The binder covers a mostly helical surface of an HTH arsR-type domain-containing protein from Candidatus Uhrbacteria bacterium RIFCSPLOWO2_01_FULL_47_24, where hydrophobic side chains lie among lysines and arginines. All structures and binding outcomes here are computed predictions, and none has been measured.

Target sequence: MKELTKCLKALANERRLRILQELAKHEPLPINRVAKRIGLSLKSTSKHIQKLVECDFICRKQSSLWIWCTLNRQHPILQSLLKHFKK

Starting binder, a 92-residue minibinder: SEEELEKMLEEFEKLAESIKKKLQKLVAKVEKGDEEAAKEFEKVSDIFFKGFIELMNKFKEEKDQDKIFSVFMRLLKDMPPYLEKYEEIEDQ

Co-folded model of the target and the binder:
């Protein structure tokens, strides 16, 4: 209950919703490209992405010089959110 | 049933409005470092999220869940920006 509530609270932030929208359209994206697309610093973007990773909304993969971000499209809450974005 | 879902969503919307007003009053106290207000803020905000979870657990049909989620997102977006402000305070 508390862990699920914490992850629902992650959706109560417009910057994190924007990150999810950008990945839905353009994944995979390196983290610096995500920062550029949403107009935030790399540090601020990384903090938001970490919260989304902790809730399994986003998968991070380090490949040499780049950290790549993708959506965990198997996540039931994310599936509902993606349907909501299309409306 | 559709009638039951509509009634419970109406109740959820009224609950969300009450919660919004209470969170608005609490965030100012939390900014001042009021630890009791911070505990109350968490309890009150949890009621909103638990209400959503209870609806999703009760109505398992995909179309019902889509409707519940849509209402939840609308209410979350209309919830005072105090949820974001509270997060900023807790991150400091």

The binder's helices 2 and 3 lay nonpolar side chains around target L8, A12 and L81, while its acidic residues pair with target K9, R16, K51 and K83. Each candidate makes substitutions in the incumbent, the best binder so far, and is compared with it.

Q: What happens to predicted binding in the L76V candidate?

A: It likely stays put, so the incumbent stands. In helix 3, leucine touches target L11 and A12, while the shorter valine reaches only A12. Small contact gains and losses nearby may even out.

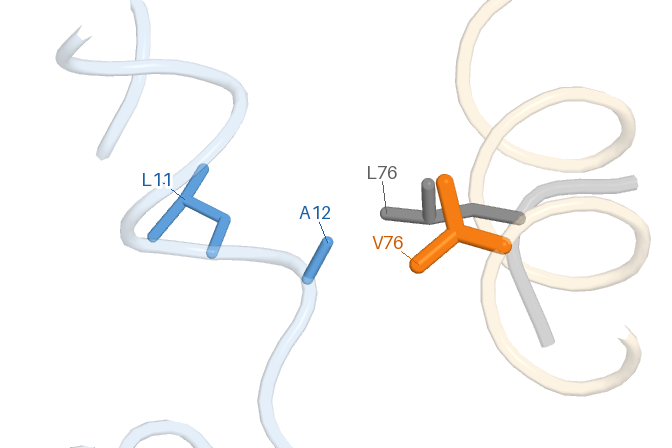
L76V beside target L11 and A12, with the old side chain gray, the new one orange and target residues blue. In every panel, a dashed line is a polar contact in that particular model; the description keeps to bonds found in a majority of the models.

Q: Do M8D, K50L and L83F make the modelled association less stable?

A: No, it becomes more stable, and all three are carried forward. Binder L50 in helix 2 keeps lysine's contact with target M1 and adds T5, plausibly suiting this patch better without the charge. Binder F83 still touches target A12, and position 8 in helix 1 stays off the interface. No single substitution can be credited.

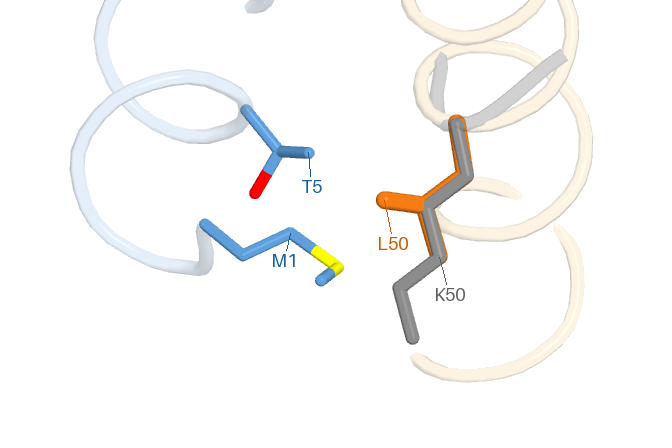
K50L with target M1 and T5.

Q: In which direction do F69Y, F72G and F83R push predicted binding?

A: Sharply downward, leaving no reliable pose. These helix 3 phenylalanines cover target S80, L81 and H84 (from position 69), L8 (from 72) and A12 (from 83). Adding a hydroxyl, deleting a ring and introducing a charge could each disrupt that largely nonpolar fit.

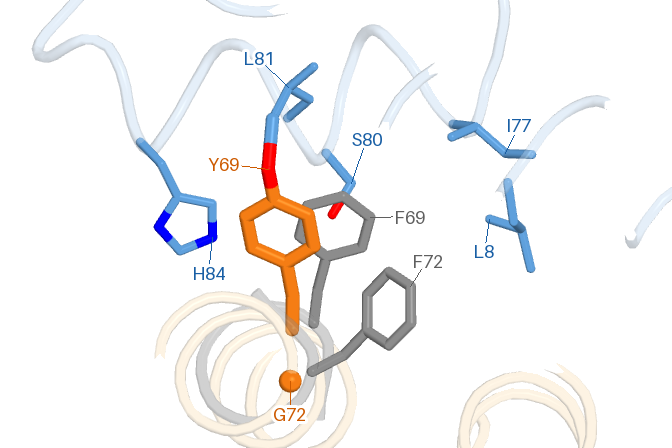
F69Y and F72G with target L8, I77, S80, L81 and H84.

Q: If we introduced L76M and E84K, should we expect the binder to improve?

A: No, expect a decline. Methionine keeps leucine's contacts with target L11 and A12. Binder E84, in helix 3, touches target N13 and hydrogen-bonds to the E14 backbone, despite their like charges. Lysine forms a salt bridge with E14 instead, but the pose shifts and binder D91 loses its bridge to target K51, which may outweigh the gain.

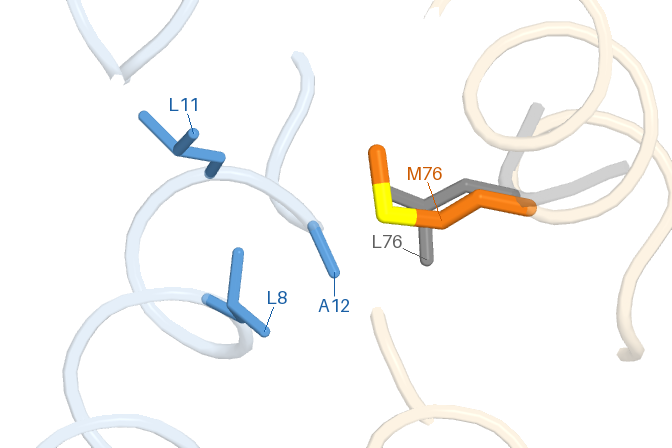
L76M with target L8, L11 and A12.

Q: What happens to modelled binding with D46R, F69Y and E84H?

A: It likely falls steeply, and the complex cannot be placed with confidence. D46R in helix 2 puts a positive charge where aspartate paired with target K9. F69Y adds polarity near target L81, and E84H replaces the hydrogen-bond partner of the target's E14 backbone. Any of these could contribute.

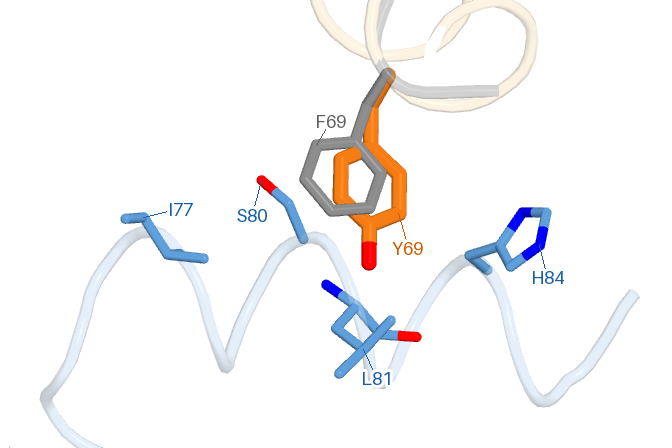
F69Y laid onto the earlier design's pose, with target I77, S80, L81 and H84.

Q: Do F49V and E61K make the predicted association less stable?

A: No, stability is about the same, and neither is kept. Valine in helix 2 still reaches target T5, L8 and K9, suggesting that the ring is dispensable. Binder position 61 lies in a loop and makes no lasting contact with either charge.

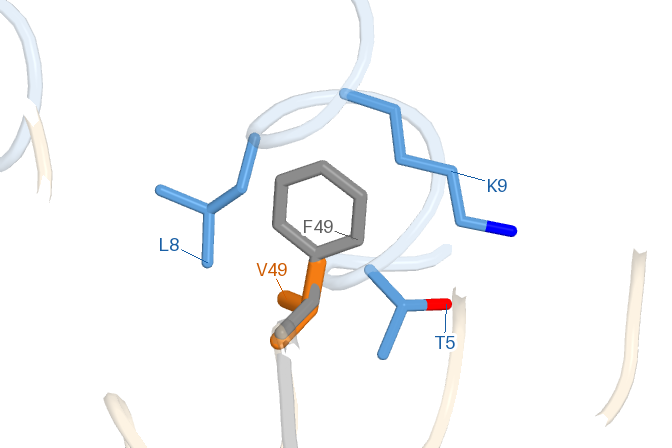
F49V with target T5, L8 and K9.

Q: In which direction do E42D and F72Y push computed binding?

A: Far downward. The shorter aspartate in helix 2 only grazes target K9, losing glutamate's salt bridge. Tyrosine trades phenylalanine's nonpolar contact with target L8 for a hydrogen bond to its backbone, which apparently cannot make up for the losses.

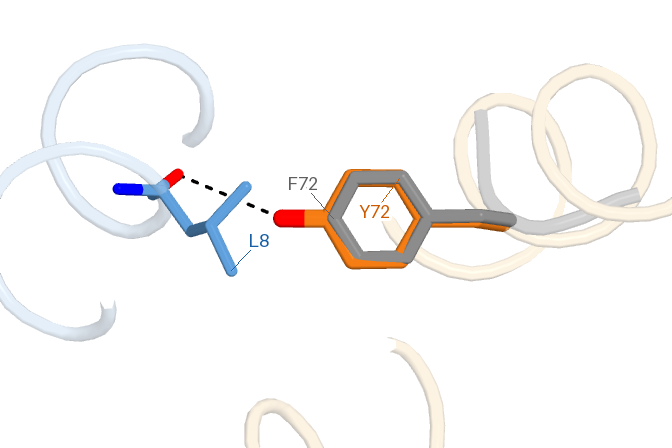
F72Y with target L8.

Q: If we introduced F49H and F52L, should we expect better binding?

A: No, expect a large decline, with no dependable pose. Both helix 2 rings rest against target L8. Since valine is tolerated at binder position 49, histidine's polarity is a likelier problem than the loss of phenylalanine, though the smaller leucine at 52 may also matter.

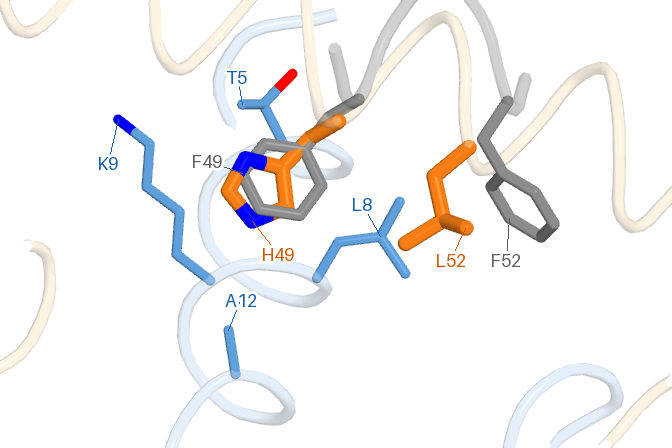
F49H and F52L with target T5, L8, K9 and A12.

Q: What happens to predicted binding with L50A, D66E and E87A?

A: It likely goes down. Binder A50 no longer reaches target M1 and T5, and A87 in helix 3 gives up salt bridges to target R16 and K51. Binder E66 preserves the bridge to target K83. The pose shifts and binder E84 and E88 take over R16, seemingly an incomplete repair, as the D91 bridge to target K51 also goes.

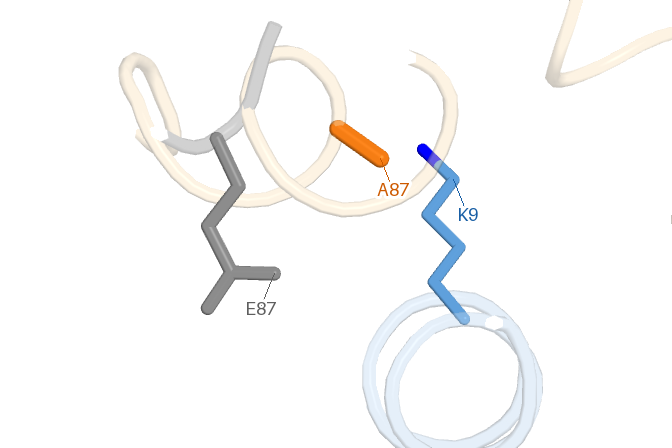
E87A with target K9, the old binder laid onto the new pose.

Q: Do E42Q and E84F make the modelled association less stable?

A: Yes, much less stable. Glutamine reduces the salt bridge with target K9 to a hydrogen bond. Phenylalanine lies along target A12, N13 and E14 but cannot make glutamate's bond to the backbone. The added nonpolar contact seems a poor exchange for these polar interactions.

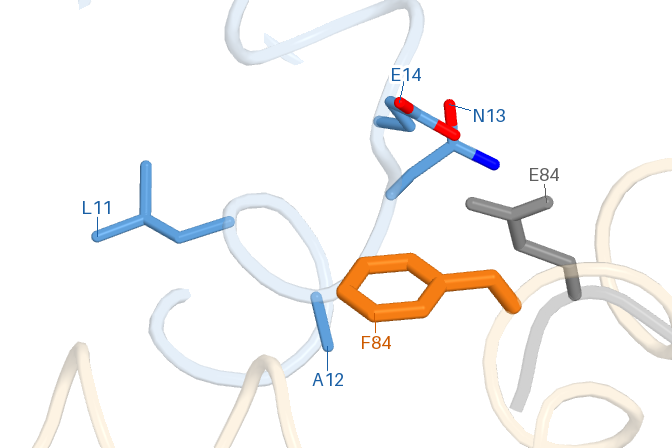
E84F with target L11, A12, N13 and E14.

Q: In which direction do F52N, L76R and E84V push predicted binding?

A: Steeply downward, and no trustworthy pose emerges. Asparagine and arginine replace hydrophobic partners of target L8, L11 and A12, while valine removes the hydrogen bond to the target's E14 backbone. All three look chemically mismatched, but their effects cannot be separated.

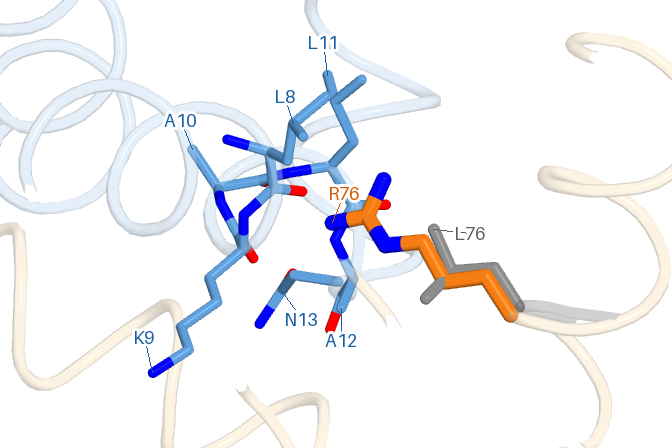
L76R laid onto the earlier design's pose, with target L8 through N13.

Q: If we introduced E87F, should we expect the binder to improve?

A: No, expect a decline. Glutamate bridges to target R16 and K51, whereas phenylalanine leans against target K9. This lone substitution suggests that negative charge is worth more here than nonpolar bulk.

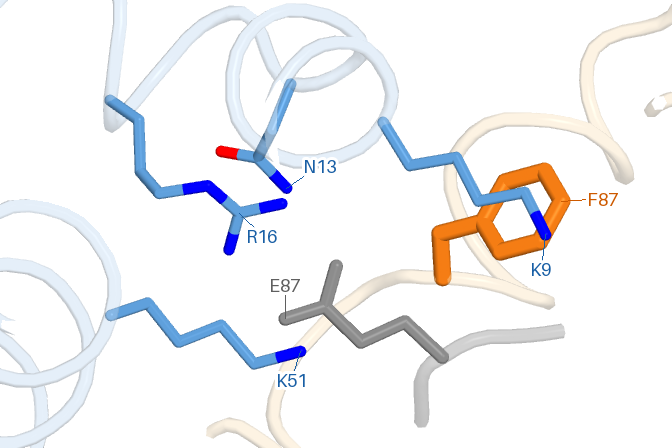
E87F with target K9, N13, R16 and K51.

Q: What happens to computed binding with E42V, F52L and K77R?

A: It likely goes down. Valine abandons the salt bridge to target K9, a plausible cause, although neighbouring contacts also rearrange. Binder L52 still touches target L8, and binder position 77 in helix 3 has no persistent contact before or after.

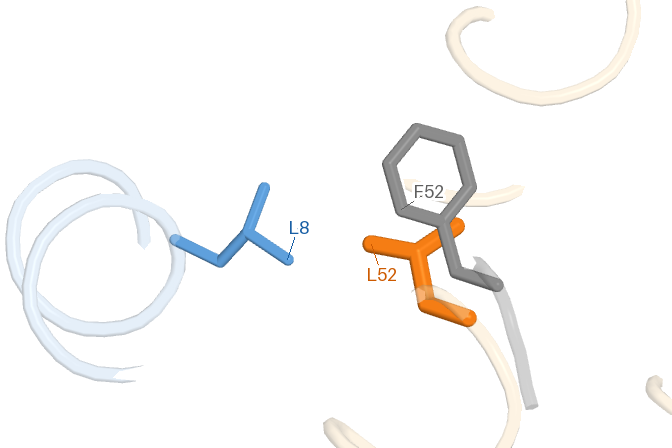
F52L with target L8.

Q: Do K43A and M79Q make the predicted association less stable?

A: No, it becomes more stable, and this candidate becomes the incumbent. Neither position 43 in helix 2 nor 79 in helix 3 steadily touches the target, before or after, so the contacts do not explain the gain.

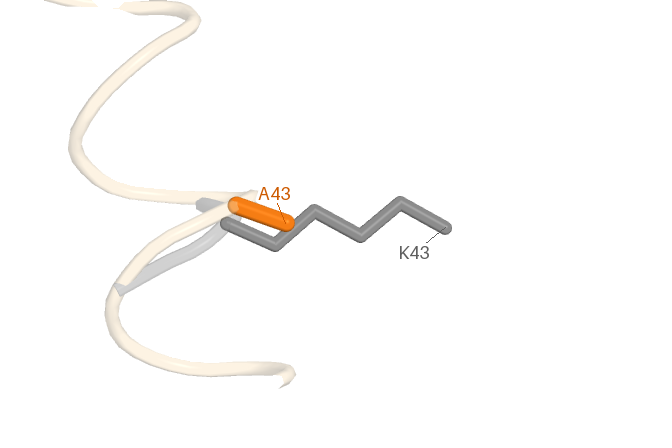
K43A, with no target residue close enough to be drawn.

Q: In which direction does P80I push modelled binding?

A: Upward, and it is carried forward. Proline in helix 3 has no lasting target contact, while isoleucine nestles against target A12, N13 and E14. The like-charge encounter between binder E84 and target E14 also disappears. The new packing probably helps, and removing proline may steady the helix.

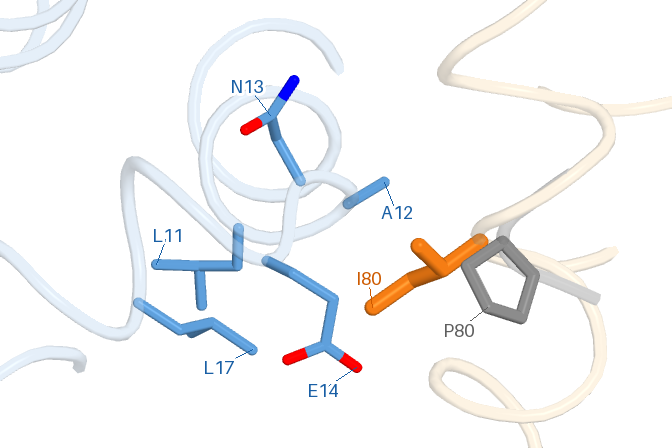
P80I with target L11, A12, N13, E14 and L17.

Q: If we introduced I53F, F83W and E87K, should we expect better binding?

A: No, expect a decline. Binder F53 in helix 2 adds target M1 to isoleucine's L4 and L8 contacts, and binder W83 adds target K9 to A12. Lysine, however, forfeits the bridges to target R16 and K51. That fits the earlier losses on replacing binder E87, though the larger rings may share the blame.

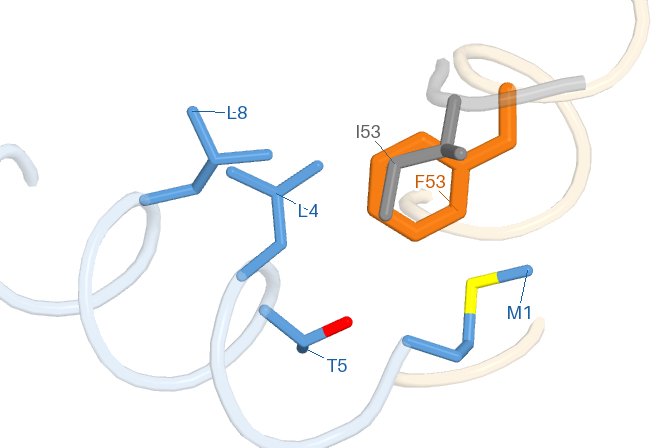
I53F with target M1, L4, T5 and L8.

Q: What happens to predicted binding with D66F and E87A?

A: It likely goes down. Phenylalanine in helix 3 touches target K83 and K87 but loses aspartate's salt bridge to K83. Alanine drops the bridges to target R16 and K51, and binder D91 lets go of K51 too. These lost charge pairs probably account for the decline.

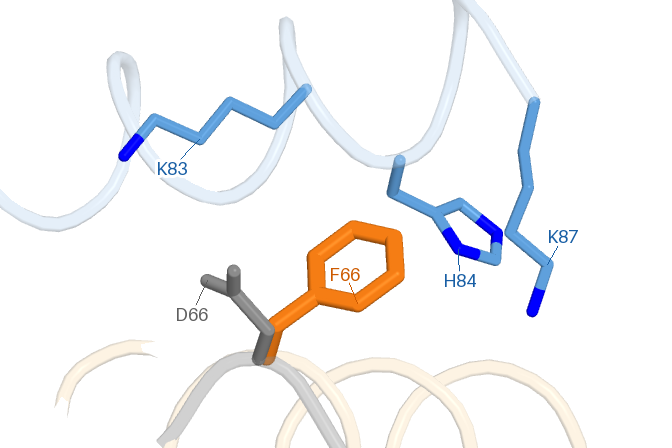
D66F with target K83, H84 and K87.

Q: Does L76M alone make the modelled association less stable?

A: No, stability is about the same, so leucine stays. Methionine maintains the contacts with target L11 and A12, although binder F72 slips off target L8. This points to E84K as the likelier liability in their earlier pairing, though the incumbent has changed since.

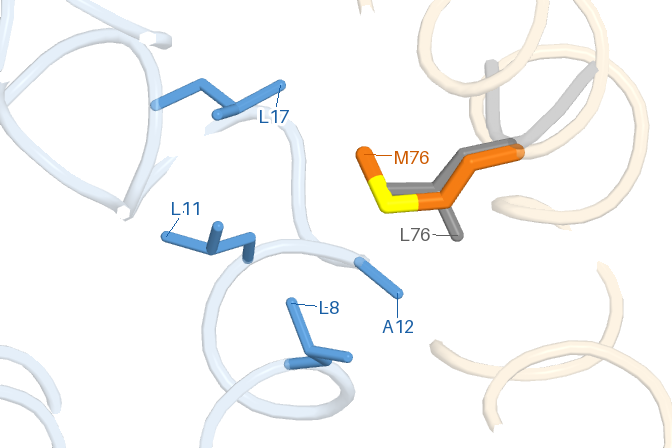
L76M with target L8, L11, A12 and L17.

The best design overall carries M8D, K43A, K50L, M79Q, P80I and L83F. It is predicted to bind far better than the starting binder, with a confidently modelled interface.

Final binder: SEEELEKDLEEFEKLAESIKKKLQKLVAKVEKGDEEAAKEFEAVSDIFFLGFIELMNKFKEEKDQDKIFSVFMRLLKDQIPYFEKYEEIEDQ

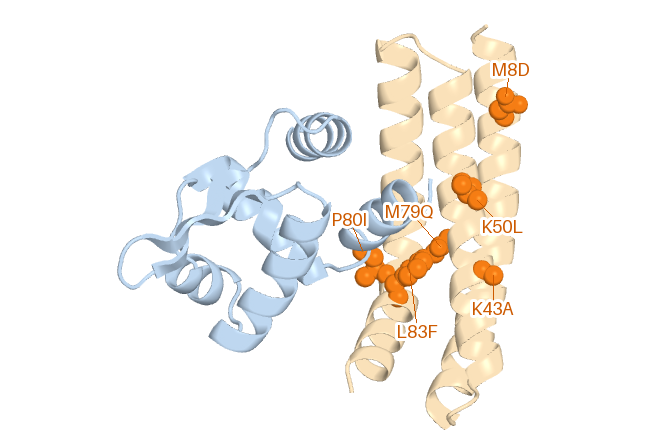
The final complex, with the target pale blue, the binder pale orange and side chains that differ from the start as orange spheres.

Against this target, the predictions favor a hydrophobic centre edged with acids. Binder F49, F52, I53 and F72 surround target L8, L50 covers target M1 and T5, and F69 and M73 meet target L81 and H84. Binder L76, I80 and F83 gather around target A12, with isoleucine at 80 a gain in its own right. Size has some latitude, since valine is tolerated at 49, and valine or methionine at 76.

At the edge, the predictions favor binder E42 and D46 facing target K9, E62 and D66 facing target K83, and E87 and D91 serving the target's R16 and K51 patch. They also favor keeping binder E84 for its hydrogen bond to the target's E14 backbone.

The predictions argue against putting polar or charged groups into the centre, and against shortening, neutralizing or reversing the edge acids, even in exchange for new contacts. The evidence is most direct for binder E87, while the other cautions rest on candidates with several substitutions at once.